Biochemist: The target is a ChlI/MoxR AAA lid domain-containing protein from the TACK group, possibly just one domain of it: MKKYIVEIVNKIRSMKEIRIGPGPRASIWLYKGSRALAFIEGRGYVIPDDVKKIALLAIPHRFKLKPEVDIEPIEIVRKALEEVEVPKL

The starting binder is a nanobody: QVQLVESGGGLVQAGGTLKLSCAASGSTSNLKYMAWYRQAPGKQRELVASIILDFMTYYADSVKGRFTISKDNAENTLYLRMNSLKPEDTAVYYCKAVSLRGLRLTYYWGQGTQVTVSS

A model of the two together, with the target as the first chain:
């Protein structure tokens, strides 16, 4: 999951719509949040859906769009999640 | 559906303390994210603080060390304790909640509560 988390953050940072990309703390939030969600769900391991759920909740606040972009920040996160390869298992 | 009702706003002198409440009602079992936003006249609405999964907190730099977000899960009530209030904290404060079912998000907003800090 660590590689998947980094790929999501890097994907968002690379998107044309982004003026200020997510900072270093965004990966930390994904790590902590996805592990906490797995624990709440009764699991000792993180699955890709845990990471996706936390990204949708936490990451829209962690970047700024260019002024001319008329897209909701959450849709940027959804697009990044669609474009990053989901690890098996 | 979820309804959010804010309360606890008012007029306070600089340096004072207020505690805002946001009571959530309706289908609240899937609320994984709650937050406080504020909007001052002529400014864009801004995130003040958020709480994810009832523990993972975030604070805007302008309020760190002064404001505390918390949630009472038994009452489905979100709180914002605001200490050392400044005139620049004057705004309408809005409660936001996000319901997550699978990967589908639904956003809910309260009507807002006015906070006015006089110098």
């Amino acid at each position: 999951m660590k590689k998947y988390i980094v790929e999501i953050v890097n994907k968002i940072r690379s998107m044309k719509e982004i003026r200020i990309g997510p900072g270093p703390r965004a990966s930390i939030w994904l790590y902590k949040g996805s592990r906490a969600l797995a624990f709440i769900e009764g699991r000792g391991y993180v699955i890709p859906d845990d990471v996706k759920k936390i990204a949708l909740l936490a990451i829209p606040h962690r970047f700024k769009l260019k002024p001319e972009v008329d897209i909701e920040p959450i849709e940027i996160v959804r697009k990044a999640l669609e474009e990053v390869e989901v690890p098996k298992l | 559906q979820v309804q959010l009702v804010e309360s606890g706003g008012g007029l306070v002198q600089a340096g004072g303390t207020l505690k805002l409440s946001c009571a959530a009602s309706g289908s609240t079992s899937n609320l994984k994210y709650m937050a406080w936003y504020r909007q001052a006249p002529g400014k864009q609405r801004e995130l003040v603080a958020s709480i994810i999964l009832d523990f993972m907190t975030y604070y805007a730099d302008s309020v760190k060390g002064r404001f505390t977000i918390s949630k009472d899960n038994a009452e489905n009530t979100l709180y914002l304790r605001m200490n050392s209030l400044k005139p620049e904290d004057t705004a309408v404060y809005y409660c936001k909640a996000v319901s997550l079912r699978g990967l589908r998000l639904t956003y809910y907003w309260g009507q807002g509560t006015q906070v006015t800090v006089s110098s």

How does it sit?

Structural biologist: Nothing here has been assayed; the structures and all effects on binding are model predictions. Numbering is sequential along each chain, not an antibody scheme.

The nanobody covers a mostly helical face. Its CDR2 residues Ile52, Leu53, Phe55 and Met56 meet a largely nonpolar patch that includes target Trp29, Ala36, Leu37, Ile40 and Ile54. From CDR3, Val98, Leu100, Leu103 and Leu105 lie along the target's Lys52 to Leu57 stretch. Tyr33 in CDR1 rests on target Leu57 and hydrogen-bonds to the target's loop residue His61.

Biochemist: The first round makes p.Lys32Gly, p.Ile52Leu and p.Leu105Val. What happens?

Structural biologist: Predicted affinity is higher, and this becomes the template, the best design so far, on which further mutations are made. Binder Ile52 touched target Leu57 and Ala58; leucine reaches Trp29, Ile54 and Leu57, perhaps fitting the patch better. Binder position 32 only grazes the target either way, while 105 shifts from target Leu56 to Ile74. No mutation can be credited alone yet.

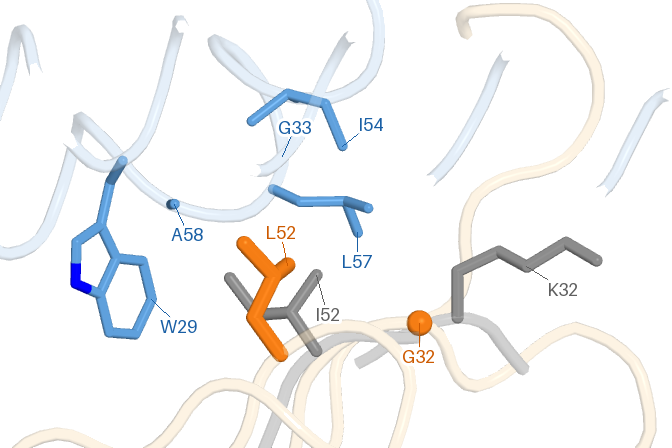
Binder p.Ile52Leu and p.Lys32Gly near target Trp29, Ile54, Leu57 and Ala58, with old side chains gray, new ones orange and target residues blue. These views use one predicted model apiece and draw its polar contacts as dashes; some don't hold up in repeat predictions, and the text doesn't count them.

Biochemist: What about p.Thr57Pro with p.Leu103Phe?

Structural biologist: The pair scores above the template and is carried forward. Binder Phe103 keeps leucine's contacts with target Lys52 and Leu56 and the backbone hydrogen bond to Arg78, adding Asp49 and Lys53. The ring may cover the lysines' carbon chains more fully. Binder position 57 still just brushes target Trp29, though proline could help by stiffening CDR2.

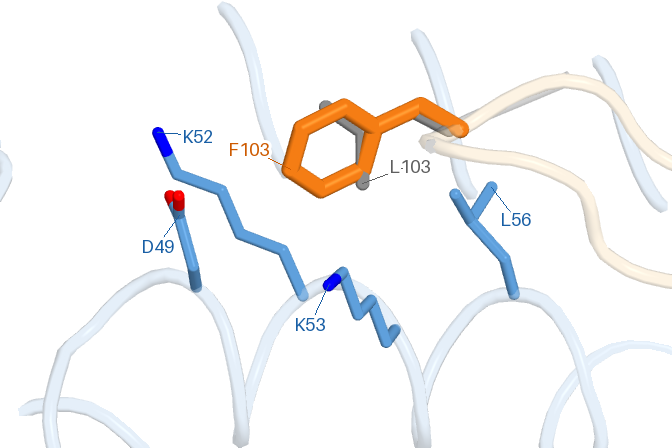
Binder p.Leu103Phe beside target Asp49, Lys52, Lys53 and Leu56.

Biochemist: And p.Tyr33Val with p.Leu52Trp?

Structural biologist: Predicted affinity is much lower. Binder Val33 keeps target Leu57 but loses Ala58 and His61. Binder Trp52 leaves Leu57 and Ala58 and spreads toward Ala36, Leu37 and Ile40, while its neighbor Leu53 loses target Ile54. Crowding in CDR2, the missing ring at 33, or both could be responsible.

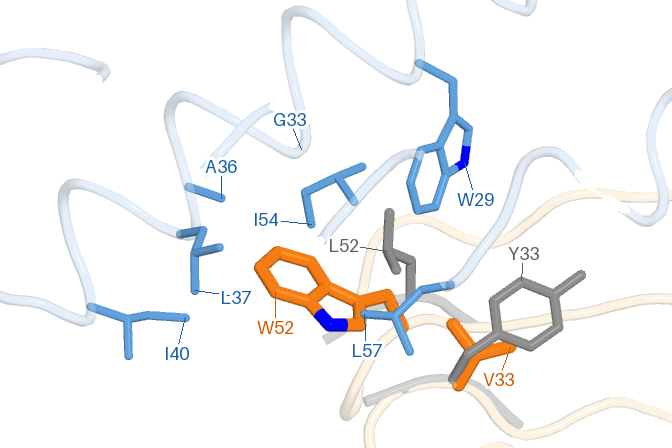
Binder p.Leu52Trp and p.Tyr33Val with target Trp29, Ala36, Leu37, Ile40, Ile54 and Leu57.

Biochemist: How do p.Tyr33Trp, p.Val98Gly and p.Gly102Glu fare?

Structural biologist: They score far below the template. Binder Trp33 retains tyrosine's packing partners, but Gly98 nearly lets go of target Leu57, and Glu102 finds no stable partner where glycine skimmed target Lys53. New contacts from binder Val105 and Tyr107 do not compensate. Lost packing at 98 is a plausible cause, but is not isolated.

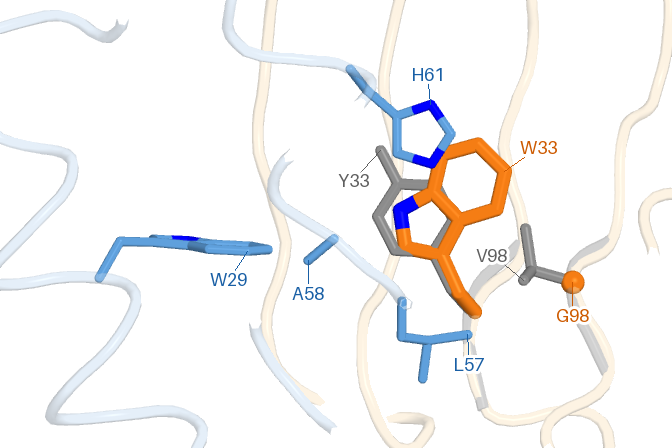
Binder p.Tyr33Trp and p.Val98Gly near target Trp29, Leu57, Ala58 and His61.

Biochemist: Next come p.Ser50Asn and p.Tyr107Phe.

Structural biologist: Predicted affinity is far lower. Binder Asn50, in CDR2, grazes target Trp29 as serine did, and now Arg62. Binder Phe107, in CDR3, settles against target Ile74, which tyrosine only brushed along with Pro60. These contacts do not explain the drop.

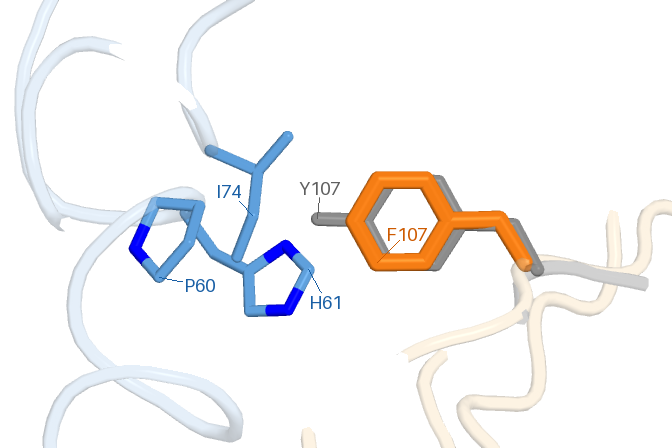
Binder p.Tyr107Phe near target Pro60, His61 and Ile74.

Biochemist: What does p.Tyr58Asp do together with p.Tyr107Val?

Structural biologist: The design scores about level with the template, which stays. Binder Tyr58 lay against target Trp29 and Arg62; aspartate forms salt bridges with Arg25 and Arg62 and hydrogen-bonds to Trp29. Meanwhile binder Val107 has no lasting contact, and binder Tyr33 and Leu52 lose some packing. Gains and losses may cancel.

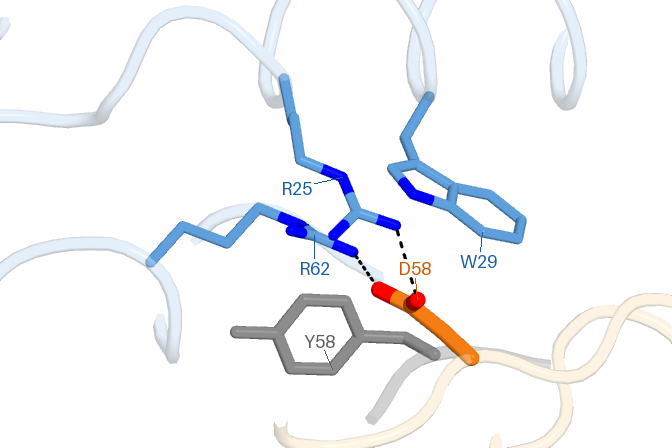
Binder p.Tyr58Asp beside target Arg25, Trp29 and Arg62.

Biochemist: Then p.Tyr33Glu, p.Leu53Ser and p.Tyr59Phe?

Structural biologist: That scores far below the template, and the nanobody cannot be placed reliably. Binder Tyr33 covered target Leu57, Ala58 and His61, and binder Leu53 sat among Ala36, Leu37, Ile40 and Ile54. Polar replacements probably suit these mostly greasy surfaces poorly. Binder Tyr59 had no regular contact to lose.

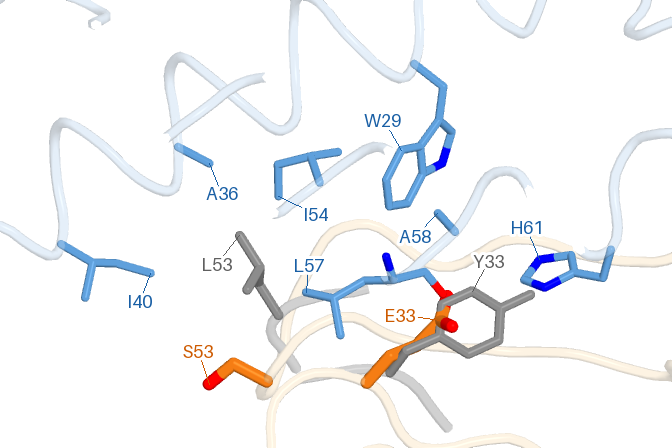
Binder p.Tyr33Glu and p.Leu53Ser with target Ala36, Ile40, Ile54, Leu57 and His61.

Biochemist: And p.Leu52Ile with p.Phe103Asp?

Structural biologist: Again predicted affinity is much lower, with no dependable binding geometry. Aspartate removes the binder ring that lay across target Lys52, Lys53 and Leu56, and could put negative charge near target Asp49. Isoleucine may also disturb CDR2's fit against target Trp29 and Ile54, so the blame cannot be assigned.

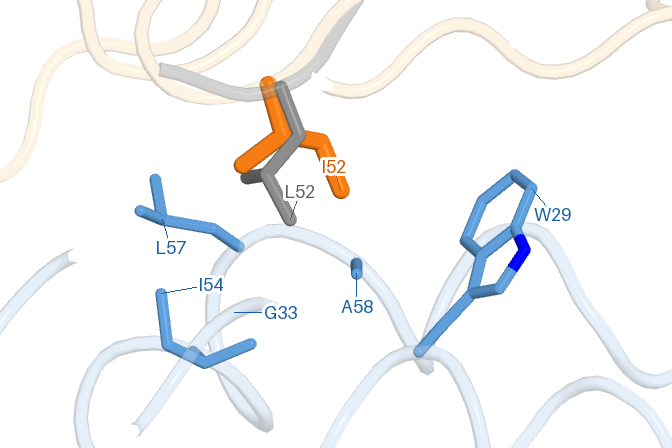
Binder p.Leu52Ile near target Trp29, Ile54, Leu57 and Ala58.

Biochemist: What about p.Tyr58His alone?

Structural biologist: Predicted affinity is essentially unchanged, so the template keeps tyrosine. Histidine leans on the same target residues, Trp29 and Arg62, suggesting that either ring serves.

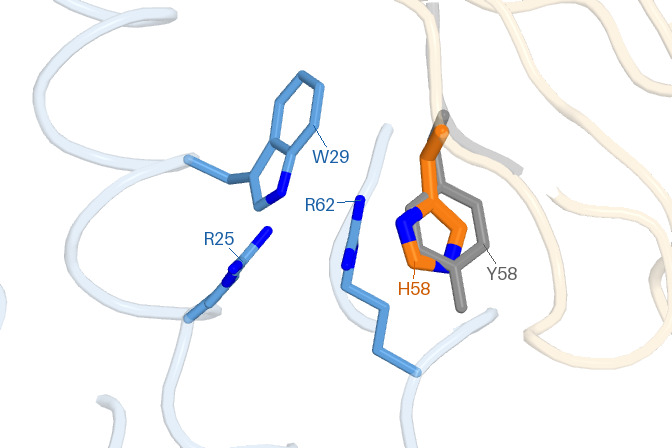
Binder p.Tyr58His beside target Arg25, Trp29 and Arg62.

Biochemist: How about p.Val98Gln and p.Phe103Leu?

Structural biologist: They score on a par with the template and are not kept. Binder Gln98 trades packing on target Leu57 for hydrogen bonds to that residue's backbone and to His61. Binder Leu103 loses target Asp49 but keeps the ring's other contacts. Each may be tolerated, or one may offset the other.

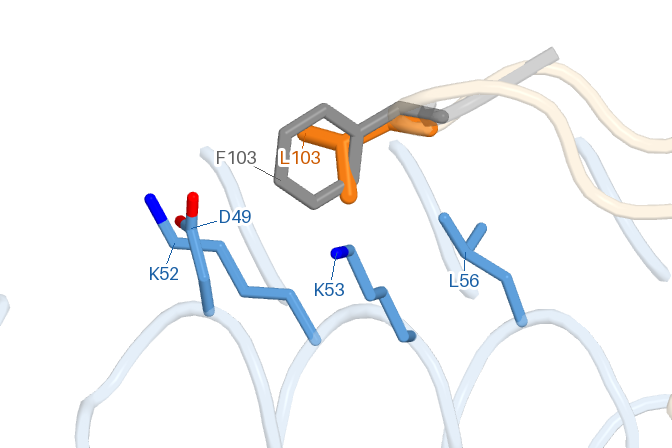
Binder p.Phe103Leu beside target Asp49, Lys52, Lys53 and Leu56.

Biochemist: The next round has p.Leu53Asp and p.Tyr59Ile.

Structural biologist: It scores far below the template, and the complex has no trustworthy arrangement. Binder Tyr59 had no steady partner, so the likelier cause is swapping binder Leu53 for a charge among target Ala36, Leu37, Ile40 and Ile54. Burying a carboxylate there would strip its water without offering a partner.

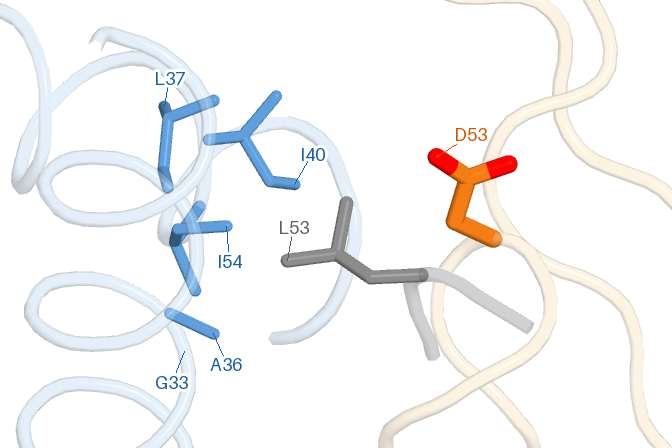
Binder p.Leu53Asp with target Ala36, Leu37, Ile40 and Ile54.

Biochemist: What does p.Tyr33Pro do by itself?

Structural biologist: Predicted affinity is sharply lower, and the nanobody's placement becomes uncertain. Proline probably cannot span target Leu57, Ala58 and His61 as tyrosine did, and it may distort the CDR1 backbone.

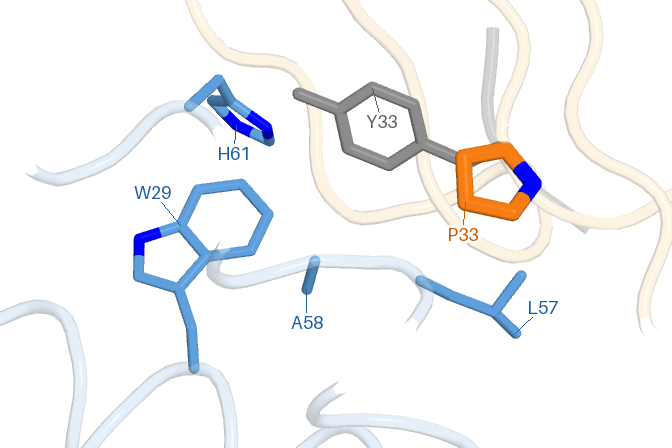
Binder p.Tyr33Pro near target Trp29, Leu57, Ala58 and His61.

Biochemist: And p.Tyr33Phe?

Structural biologist: It scores about the same as the template, which retains tyrosine. Phenylalanine covers target Leu57, Ala58 and His61 too, so the ring appears to matter more than the hydroxyl.

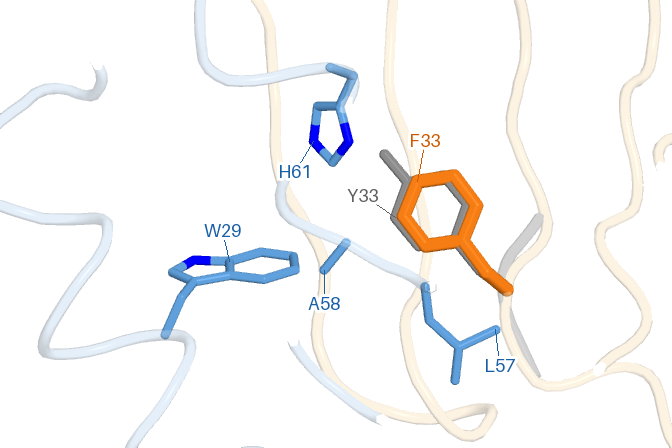
Binder p.Tyr33Phe near target Trp29, Leu57, Ala58 and His61.

Biochemist: What about p.Leu52Ile on its own?

Structural biologist: Predicted affinity is far lower. Isoleucine holds target Trp29 and Ala58 but loses Ile54 and Leu57. The isomers differ in where they branch, so shape seems decisive. This supports leucine's part in the first round's gain, and means the p.Phe103Asp round says little about aspartate.

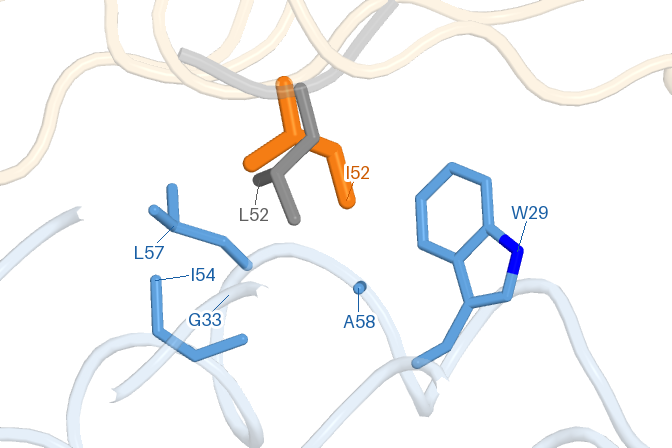
Binder p.Leu52Ile with target Trp29, Gly33, Ile54, Leu57 and Ala58.

Biochemist: Now p.Met56Ile, p.Tyr59Ile and p.Leu100Gln?

Structural biologist: Together they score below the template. Binder Met56 lay against target Lys32 and Gly33; isoleucine meets Trp29 instead, and binder Leu52 loses that tryptophan, possibly displaced. Binder Gln100 preserves packing on target Lys53 and Leu57 and adds a hydrogen bond to the Lys53 backbone. Binder position 59 stays uninvolved. The CDR2 rearrangement is a suspect, though unproven.

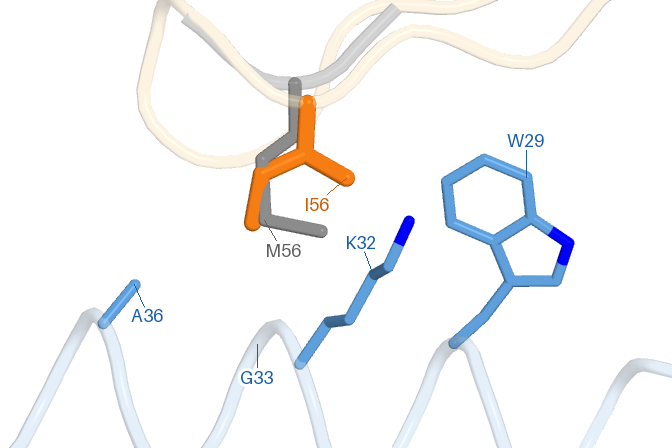
Binder p.Met56Ile beside target Trp29, Lys32, Gly33 and Ala36.

Biochemist: And p.Leu100Phe?

Structural biologist: Predicted affinity is much lower, with no convincing placement of the nanobody. Binder Leu100 nestled against target Lys53 and Leu57, where a broad, rigid ring may not fit.

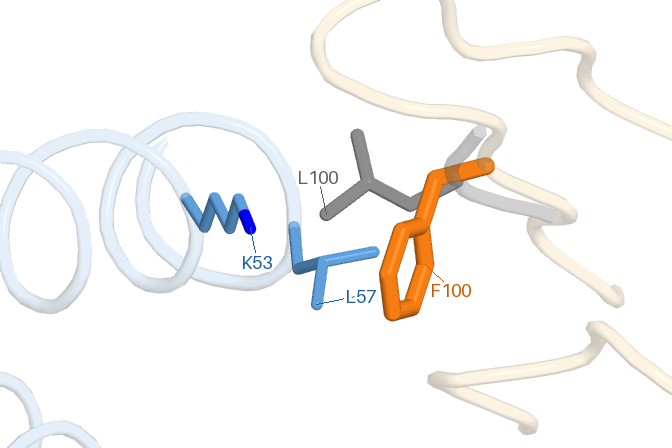
Binder p.Leu100Phe beside target Lys53 and Leu57.

Biochemist: What happens with p.Tyr58Asp alone?

Structural biologist: It scores above the template and becomes the new one. Where tyrosine simply packed, aspartate forms salt bridges with target Arg25 and Arg62 and both touches and hydrogen-bonds to Trp29. Complementary charge probably explains the gain, despite binder Tyr33 losing target Ala58. The comparison suggests that p.Tyr107Val masked this benefit earlier.

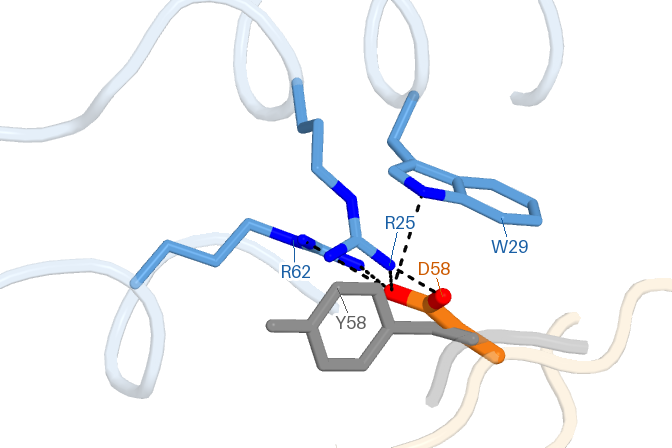
Binder p.Tyr58Asp with target Arg25, Trp29 and Arg62.

Biochemist: And p.Asp58Tyr, p.Leu100Met and p.Phe103Leu?

Structural biologist: Predicted affinity is far lower. Binder Tyr58 gives up the salt bridges, Leu103 loses target Asp49, and Met100 adds target Leu56. Target His61 also changes binder partners, losing Leu47 and the Tyr33 hydrogen bond while gaining Tyr37 and Lys96. Removing the aspartate probably contributes, but the other mutations may too.

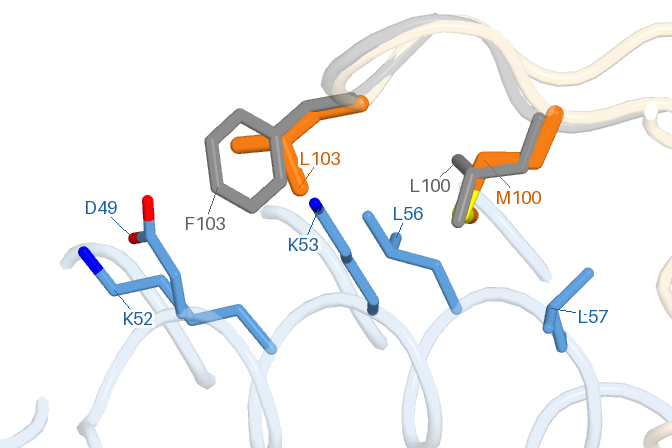
Binder p.Phe103Leu and p.Leu100Met with target Asp49, Lys52, Lys53, Leu56 and Leu57.

Biochemist: Which design comes out best overall?

Structural biologist: The one carrying p.Lys32Gly, p.Ile52Leu, p.Thr57Pro, p.Tyr58Asp, p.Leu103Phe and p.Leu105Val. It scores far above the start, with a confidently predicted interface: QVQLVESGGGLVQAGGTLKLSCAASGSTSNLGYMAWYRQAPGKQRELVASILLDFMPDYADSVKGRFTISKDNAENTLYLRMNSLKPEDTAVYYCKAVSLRGFRVTYYWGQGTQVTVSS

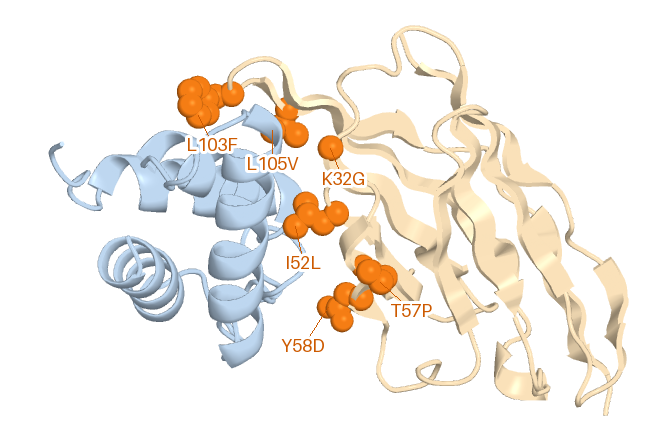
The final complex, with the target pale blue, the binder pale orange and side chains that differ from the start as orange spheres.

Biochemist: So what does this target want from a binder?

Structural biologist: The predictions favor a closely fitted nonpolar core with an acidic edge. On the binder, that means leucine at 52 against target Trp29, Ile54, Leu57 and Ala58, leucine at 53 in the adjoining patch, and tyrosine or phenylalanine at 33 over target Leu57 and His61. Aspartate at 58 answers the target's arginines. In CDR3, the best design sets Val98 and Leu100 against target Leu57, and Phe103 across target Lys52 to Leu56, though the ring's advantage over leucine is never isolated.

The predictions disfavor isoleucine at binder position 52, proline at 33 and phenylalanine at 100. With less certainty, since other mutations came along, they also argue against polar residues at 53, tryptophan at 52, glycine at 98 and valine at 107.